Minibinder variants against a Comamonadaceae acyl-CoA-binding protein

The site on this acyl-CoA-binding protein from Comamonadaceae posed a mixed chemical problem. Exposed phenylalanine rings lay among charged side chains and polar loop backbone, so a binder had to cover a greasy surface while accommodating groups that ordinarily face water. All structures and binding outcomes described here were computed, and none was measured experimentally.

Target sequence: MSDLNTAFEAAKEAALNMSERPDNQTLLKLYGLYKQGAHGDNNEPKPGFTDFVASAKWNAWNQCKGMAQDDAKQQYIDMIQELL

Starting binder, a helical design of 93 residues: SNDPAAEVKGQVKAVRKFIKAFVKAGGLKSLKNLKTARMMVSNALADVTAEVKAERAKGKKTKRLKRLEKARKLIIKVKKELDKAVAKVAKMQ

Every change was made in the binder. Each variant was built from and compared with the baseline, meaning the best design up to that point.

Variant 1. The change p.Thr36Asn replaced a helix 2 threonine that rested against target Asn24 and hydrogen-bonded to the backbone of target Gln25. Carrying it, the binder was predicted to be far weaker than the baseline, and it was dropped. No reliable bound arrangement emerged, so a poor fit of the longer, more polar amide was only a possible explanation.

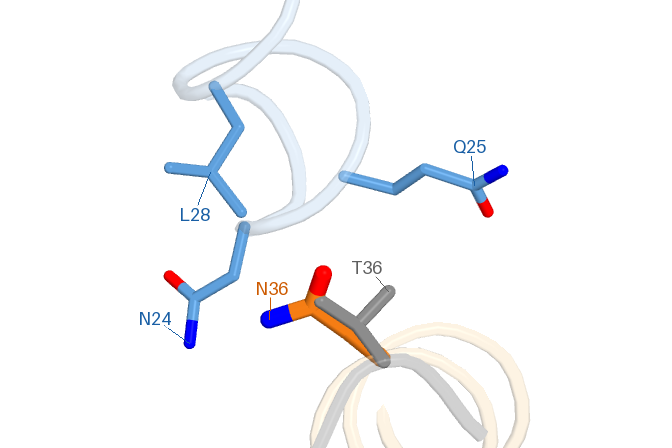
Binder p.Thr36Asn is shown with the old side chain in gray, the new one in orange, and target Asn24, Gln25 and Leu28 in blue. These views use one predicted model apiece and draw its polar contacts as dashes; only those that persist from model to model count as bonds in the text.

Variant 2. In p.Val15Ile + p.Asp47Asn, the helix 1 valine had touched target Phe52, and the helix 2 aspartate had formed a salt bridge with target Lys46. Predicted binding was sharply down, and neither change was kept. Ile15 still met Phe52, Asn47 hydrogen-bonded to Lys46, and binder Asn33 lost contact with target Asp23. Losing the charge pair may have been costly, though crowding by isoleucine could not be excluded.

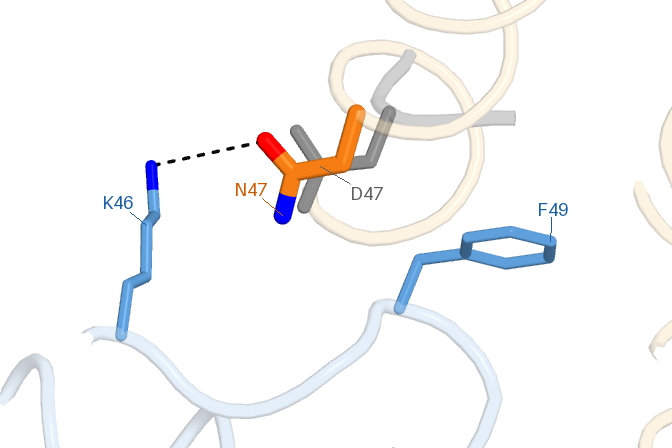
Binder p.Asp47Asn is shown with target Lys46 and Phe49.

Variant 3. The pair p.Lys32Arg + p.Arg67Gln altered a helix 2 lysine lying against target Asp23 and a helix 3 arginine with no lasting target contact. This variant was modelled as the stronger binder and became the baseline. Arg32 added a salt bridge to Asp23, while Gln67 stayed off the interface. Arginine's guanidinium group pairs well with carboxylates and plausibly helped, but neither change was tested alone.

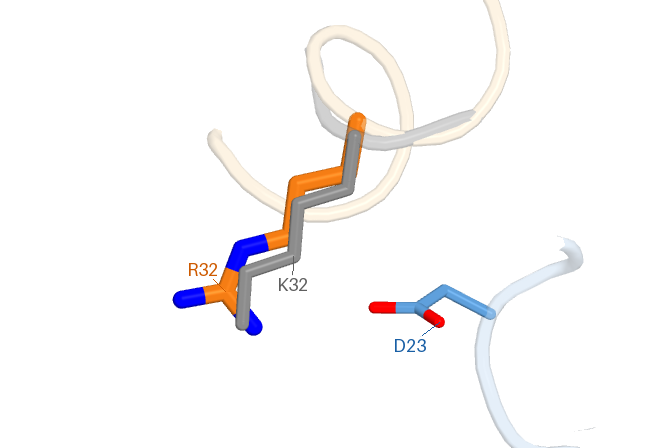
Binder p.Lys32Arg is shown with target Asp23.

Variant 4. On helix 1, p.Gln11Met replaced a glutamine that contacted target Thr50 and Phe52 and hydrogen-bonded to the latter's backbone. It lost by a wide margin in predicted binding and was discarded. Met11 retained only packing against Phe52, and binder Asn33 stopped packing against target Asn24. A long nonpolar side chain beside polar backbone may have disturbed how the binder sat.

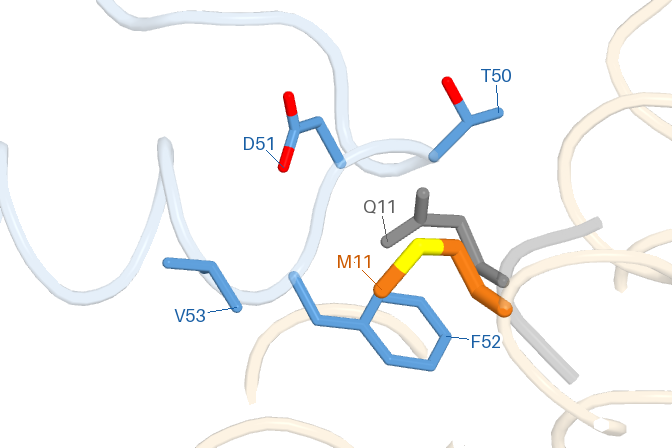
Binder p.Gln11Met is shown with target Thr50, Asp51, Phe52 and Val53.

Variant 5. The changes p.Lys29Arg + p.Asn33Leu both fell on helix 2. Lys29 had hydrogen-bonded to the backbone of target Arg21, and Asn33 to that of target Asn24, against which it also packed; both touched target Asp23. The prediction classed the pair as strongly affinity-reducing, and the baseline stood. The complex could not be modelled with confidence. Leucine's side chain cannot hydrogen-bond, which suggested one cause without clearing the arginine.

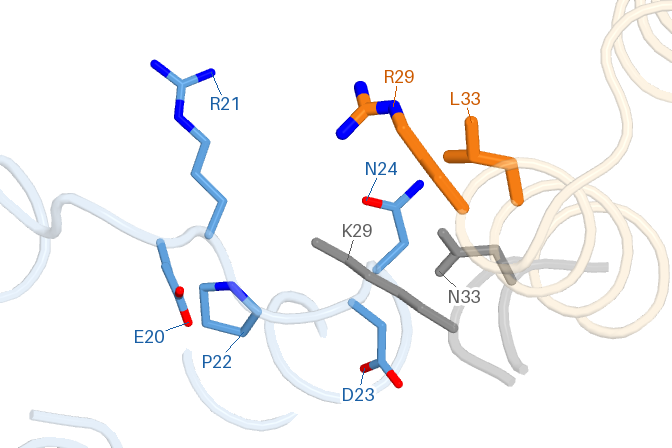
Binder p.Lys29Arg + p.Asn33Leu is shown with target Glu20 through Asn24.

Variant 6. Before p.Glu7Lys + p.Met40Ile, the helix 1 glutamate touched and hydrogen-bonded to target Thr50, while the helix 2 methionine lay against target Phe52 and Ala56. The pair was expected to strengthen the complex and was carried forward. Lys7 kept the Thr50 contact without the hydrogen bond, and Ile40 kept methionine's partners. The contacts did not explain the gain; a less flexible side chain at 40 or positive charge near target Asp51 might have contributed.

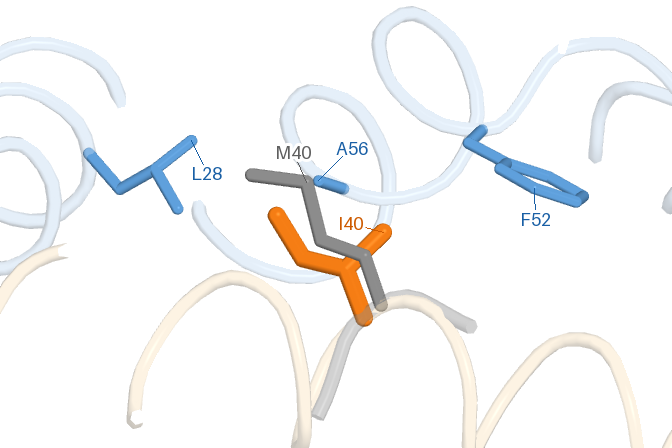
Binder p.Met40Ile is shown with target Leu28, Phe52 and Ala56.

Variant 7. The pair p.Val8Leu + p.Glu51Lys changed neighbours of target Phe49 on helices 1 and 2, the valine also touching target Thr50. With these changes, the binder was computed to be much weaker and was set aside. No dependable binding geometry was found. Leucine may have crowded the ring, or the charge reversal may have been unfavorable on an already lysine-rich binder.

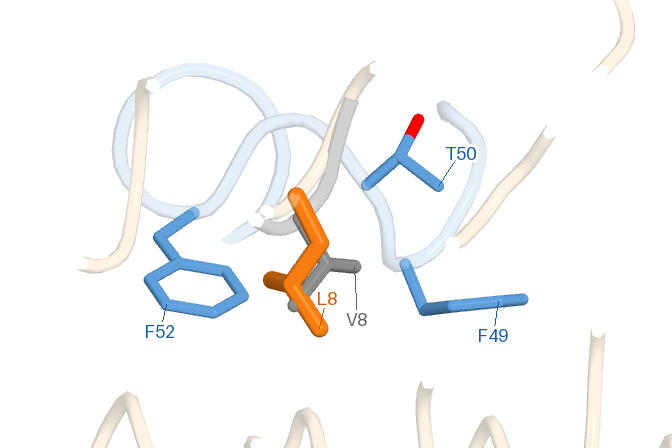
Binder p.Val8Leu, laid onto the earlier design's pose, is shown with target Phe49, Thr50 and Phe52.

Variant 8. The change p.Phe22Glu replaced a helix 1 phenylalanine that made no consistent contact with the target. Predicted binding was up, and this became the baseline. Glu22 made no consistent contact either, so any benefit was presumably indirect, perhaps through removing an exposed hydrophobic group or offsetting nearby positive charge on the binder.

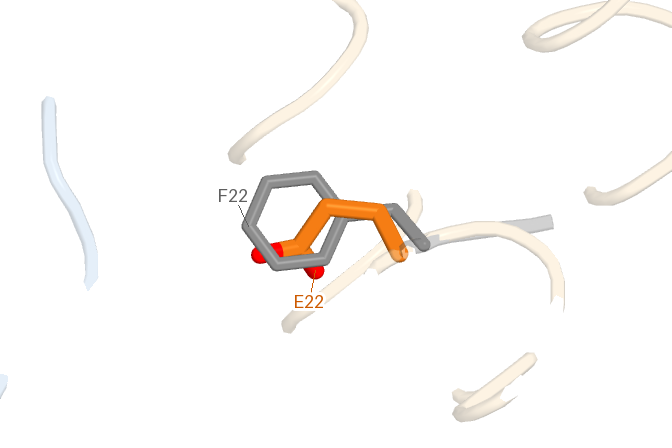
Binder p.Phe22Glu is shown with no target residue near enough to draw.

Variant 9. In p.Val8Asp + p.Gln11Asp, the valine had met target Phe49 and Thr50, while the glutamine by now spanned target Thr50, Asp51 and Phe52. The variant was modelled as by far the weaker binder and was not retained. Both aspartates hydrogen-bonded to Thr50, and Asp11 also to the Asp51 backbone, but neither touched the rings. Among other shifts, binder Lys7 gained a salt bridge to target Asp51 and binder Pro4 lost target Phe49. The new polar bonds apparently could not repay the lost packing and the cost of stripping water from carboxylates.

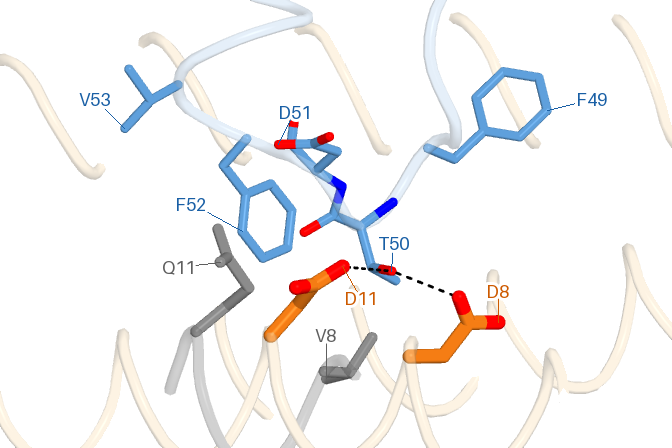
Binder p.Val8Asp + p.Gln11Asp is shown with target Phe49 through Val53.

Variant 10. On helix 2, p.Ile40Glu + p.Ala44Ser replaced residues bordering target Phe52, with the isoleucine also reaching target Ala56. The pair was a heavy loser in predicted binding and was dropped. Glu40 touched only Ala56, while Ser44 contacted both target rings and hydrogen-bonded to the Phe49 backbone. Exchanging nonpolar cover of Phe52 for a charge probably hurt, although serine's share was unresolved.

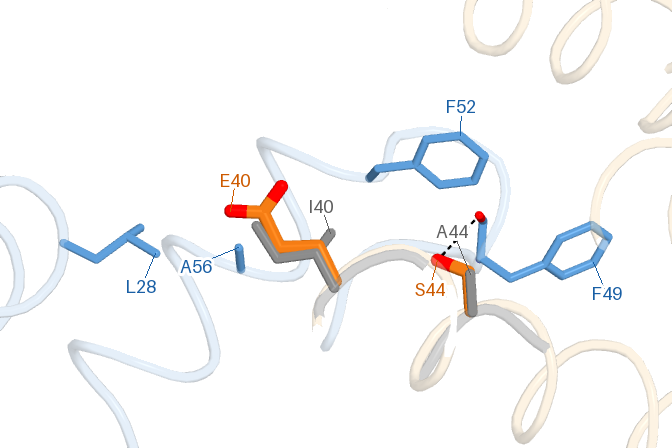
Binder p.Ile40Glu + p.Ala44Ser is shown with target Leu28, Phe49, Phe52 and Ala56.

Variant 11. The change p.Gln11His replaced the glutamine lying along target Thr50, Asp51 and Phe52. It was classed as roughly neutral for predicted affinity, and glutamine stayed. His11 kept those partners without the backbone hydrogen bond. Binder Val8 and Val12 gained contact with target Phe52, and Val8 lost target Phe49. The compact polar ring seemed an adequate substitute for the amide.

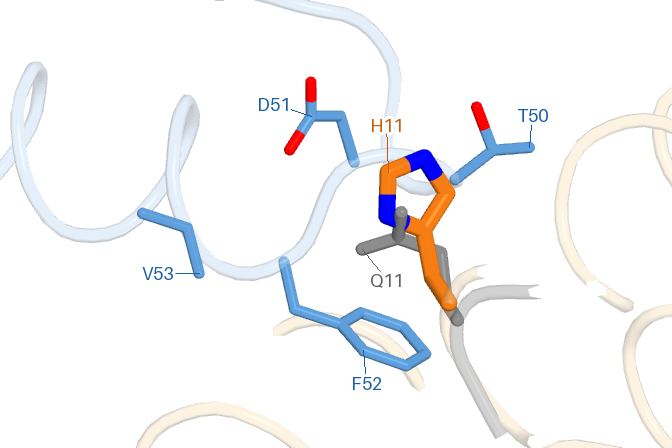
Binder p.Gln11His is shown with target Thr50, Asp51, Phe52 and Val53.

Variant 12. With p.Gln11Trp, an indole took the glutamine's place beside target Thr50 through Phe52. It was expected to weaken the complex greatly and was rejected. Trp11 touched target Thr50 and Phe52 and hydrogen-bonded to the Phe49 backbone. However, binder Val8, Asn33 and Val41 lost packing against target Thr50, Asn24 and Phe52, respectively, suggesting that its bulk displaced the binder.

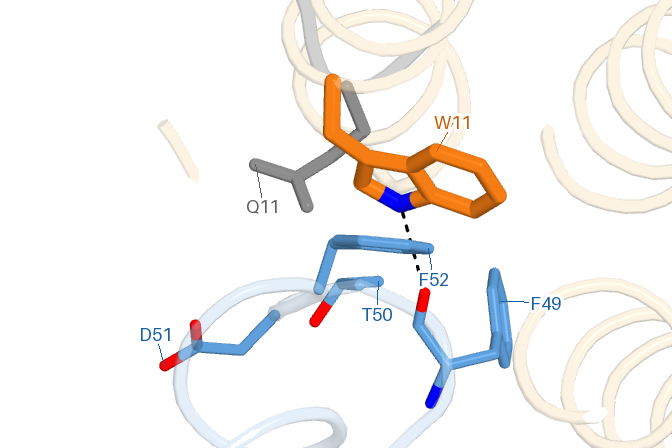
Binder p.Gln11Trp is shown with target Phe49 through Phe52, the old binder laid onto the new pose.

Variant 13. The change p.Gln11Ala shortened that same neighbour of target Thr50, Asp51 and Phe52 to a methyl group. Carrying it, the design was predicted to bind about as well as the baseline, which was retained. Ala11 touched only Phe52. Glutamine's hydrogen bond thus appeared dispensable, and methionine and tryptophan more likely suffered from what they introduced than from what they removed.

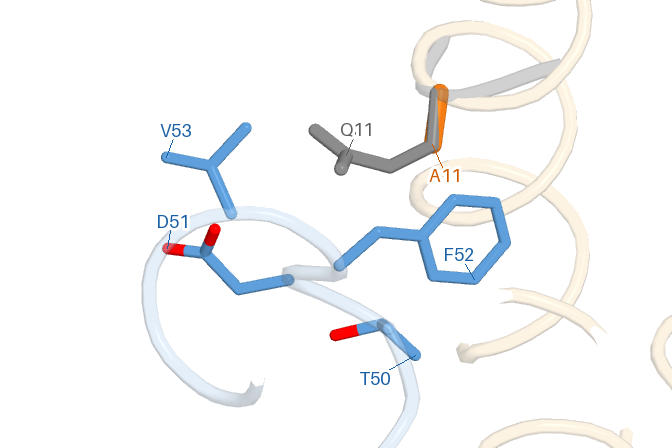
Binder p.Gln11Ala is shown with target Thr50, Asp51, Phe52 and Val53.

Variant 14. In p.Thr36Ala + p.Leu68Ala, the threonine by now contacted only target Asn24, and the helix 3 leucine met target Phe49. Computed binding was steeply down, and neither change was kept. Ala36 touched target Asn24 and Gln25, but binder Ala68 and Ile75 both lost Phe49, and binder Gln11 lost target Thr50 and Asp51. Opening the pocket around Phe49 was a plausible cause, though not an isolated one.

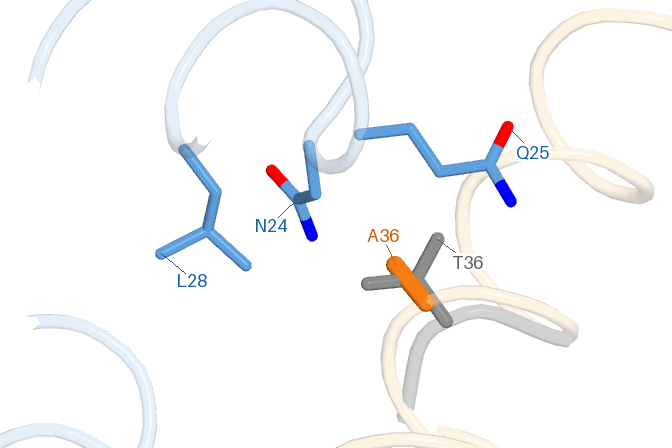
Binder p.Thr36Ala is shown with target Asn24, Gln25 and Leu28.

Variant 15. The pair p.Lys7Tyr + p.Lys29Glu replaced one lysine touching target Thr50 and another that met target Asp23 and hydrogen-bonded to the Arg21 backbone. This variant was modelled as much the weaker binder, leaving the baseline in place. Tyr7 still contacted Thr50, whereas Glu29 only grazed Arg21 and Asp23. The lost hydrogen bond and repulsion from Asp23 offered a likely reason, though tyrosine may have contributed.

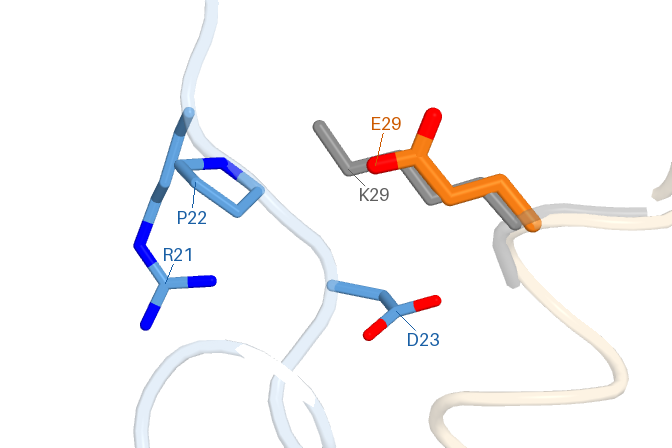
Binder p.Lys29Glu is shown with target Arg21, Pro22 and Asp23.

Variant 16. Before p.Lys7Asp + p.Ile40Phe, the lysine rested on target Thr50 and the isoleucine on target Phe52 and Ala56. The pair lost badly in predicted binding and was not adopted. With no trustworthy model of the complex, crowding by Phe40 and repulsion between binder Asp7 and target Asp51 remained conjectures.

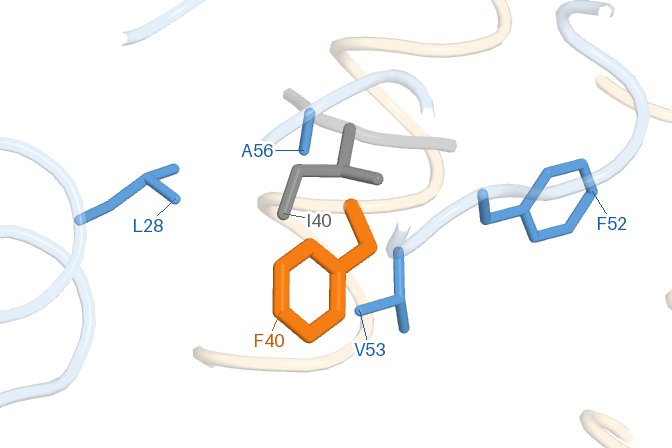
Binder p.Ile40Phe is shown with target Leu28, Phe52, Val53 and Ala56.

The best design overall was variant 8, carrying p.Glu7Lys + p.Phe22Glu + p.Lys32Arg + p.Met40Ile + p.Arg67Gln. Its interface was confidently modelled, and its predicted binding was far better than that of the start.

Final sequence: SNDPAAKVKGQVKAVRKFIKAEVKAGGLKSLRNLKTARMIVSNALADVTAEVKAERAKGKKTKRLKQLEKARKLIIKVKKELDKAVAKVAKMQ

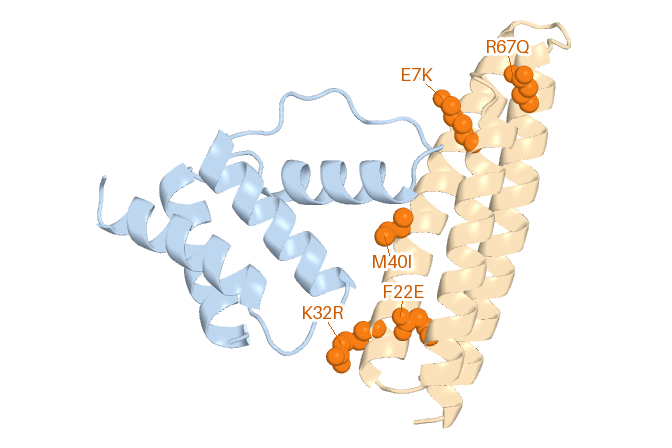
The final complex is shown with the target in pale blue, the binder in pale orange, and side chains differing from the start as orange spheres.

The predictions favored close, largely nonpolar cover of the target's rings: binder Pro4, Val8, Val48, Leu68, Ala71 and Ile75 around Phe49, and Val15, Ile40, Val41, Ala44 and Ile75 around Phe52. At the polar edges, they favored binder Lys29 and Arg32 near target Asp23, Asn33 and Thr36 against target Asn24, and Asp47 opposite target Lys46. Binder position 11 accepted glutamine, histidine or alanine, but not methionine or tryptophan. Asparagine at 36 was also disfavored. On the less certain evidence of paired changes, the predictions argued against acids at binder positions 8, 29 and 40, larger side chains at 8, an aromatic ring at 40, and trimming Leu68.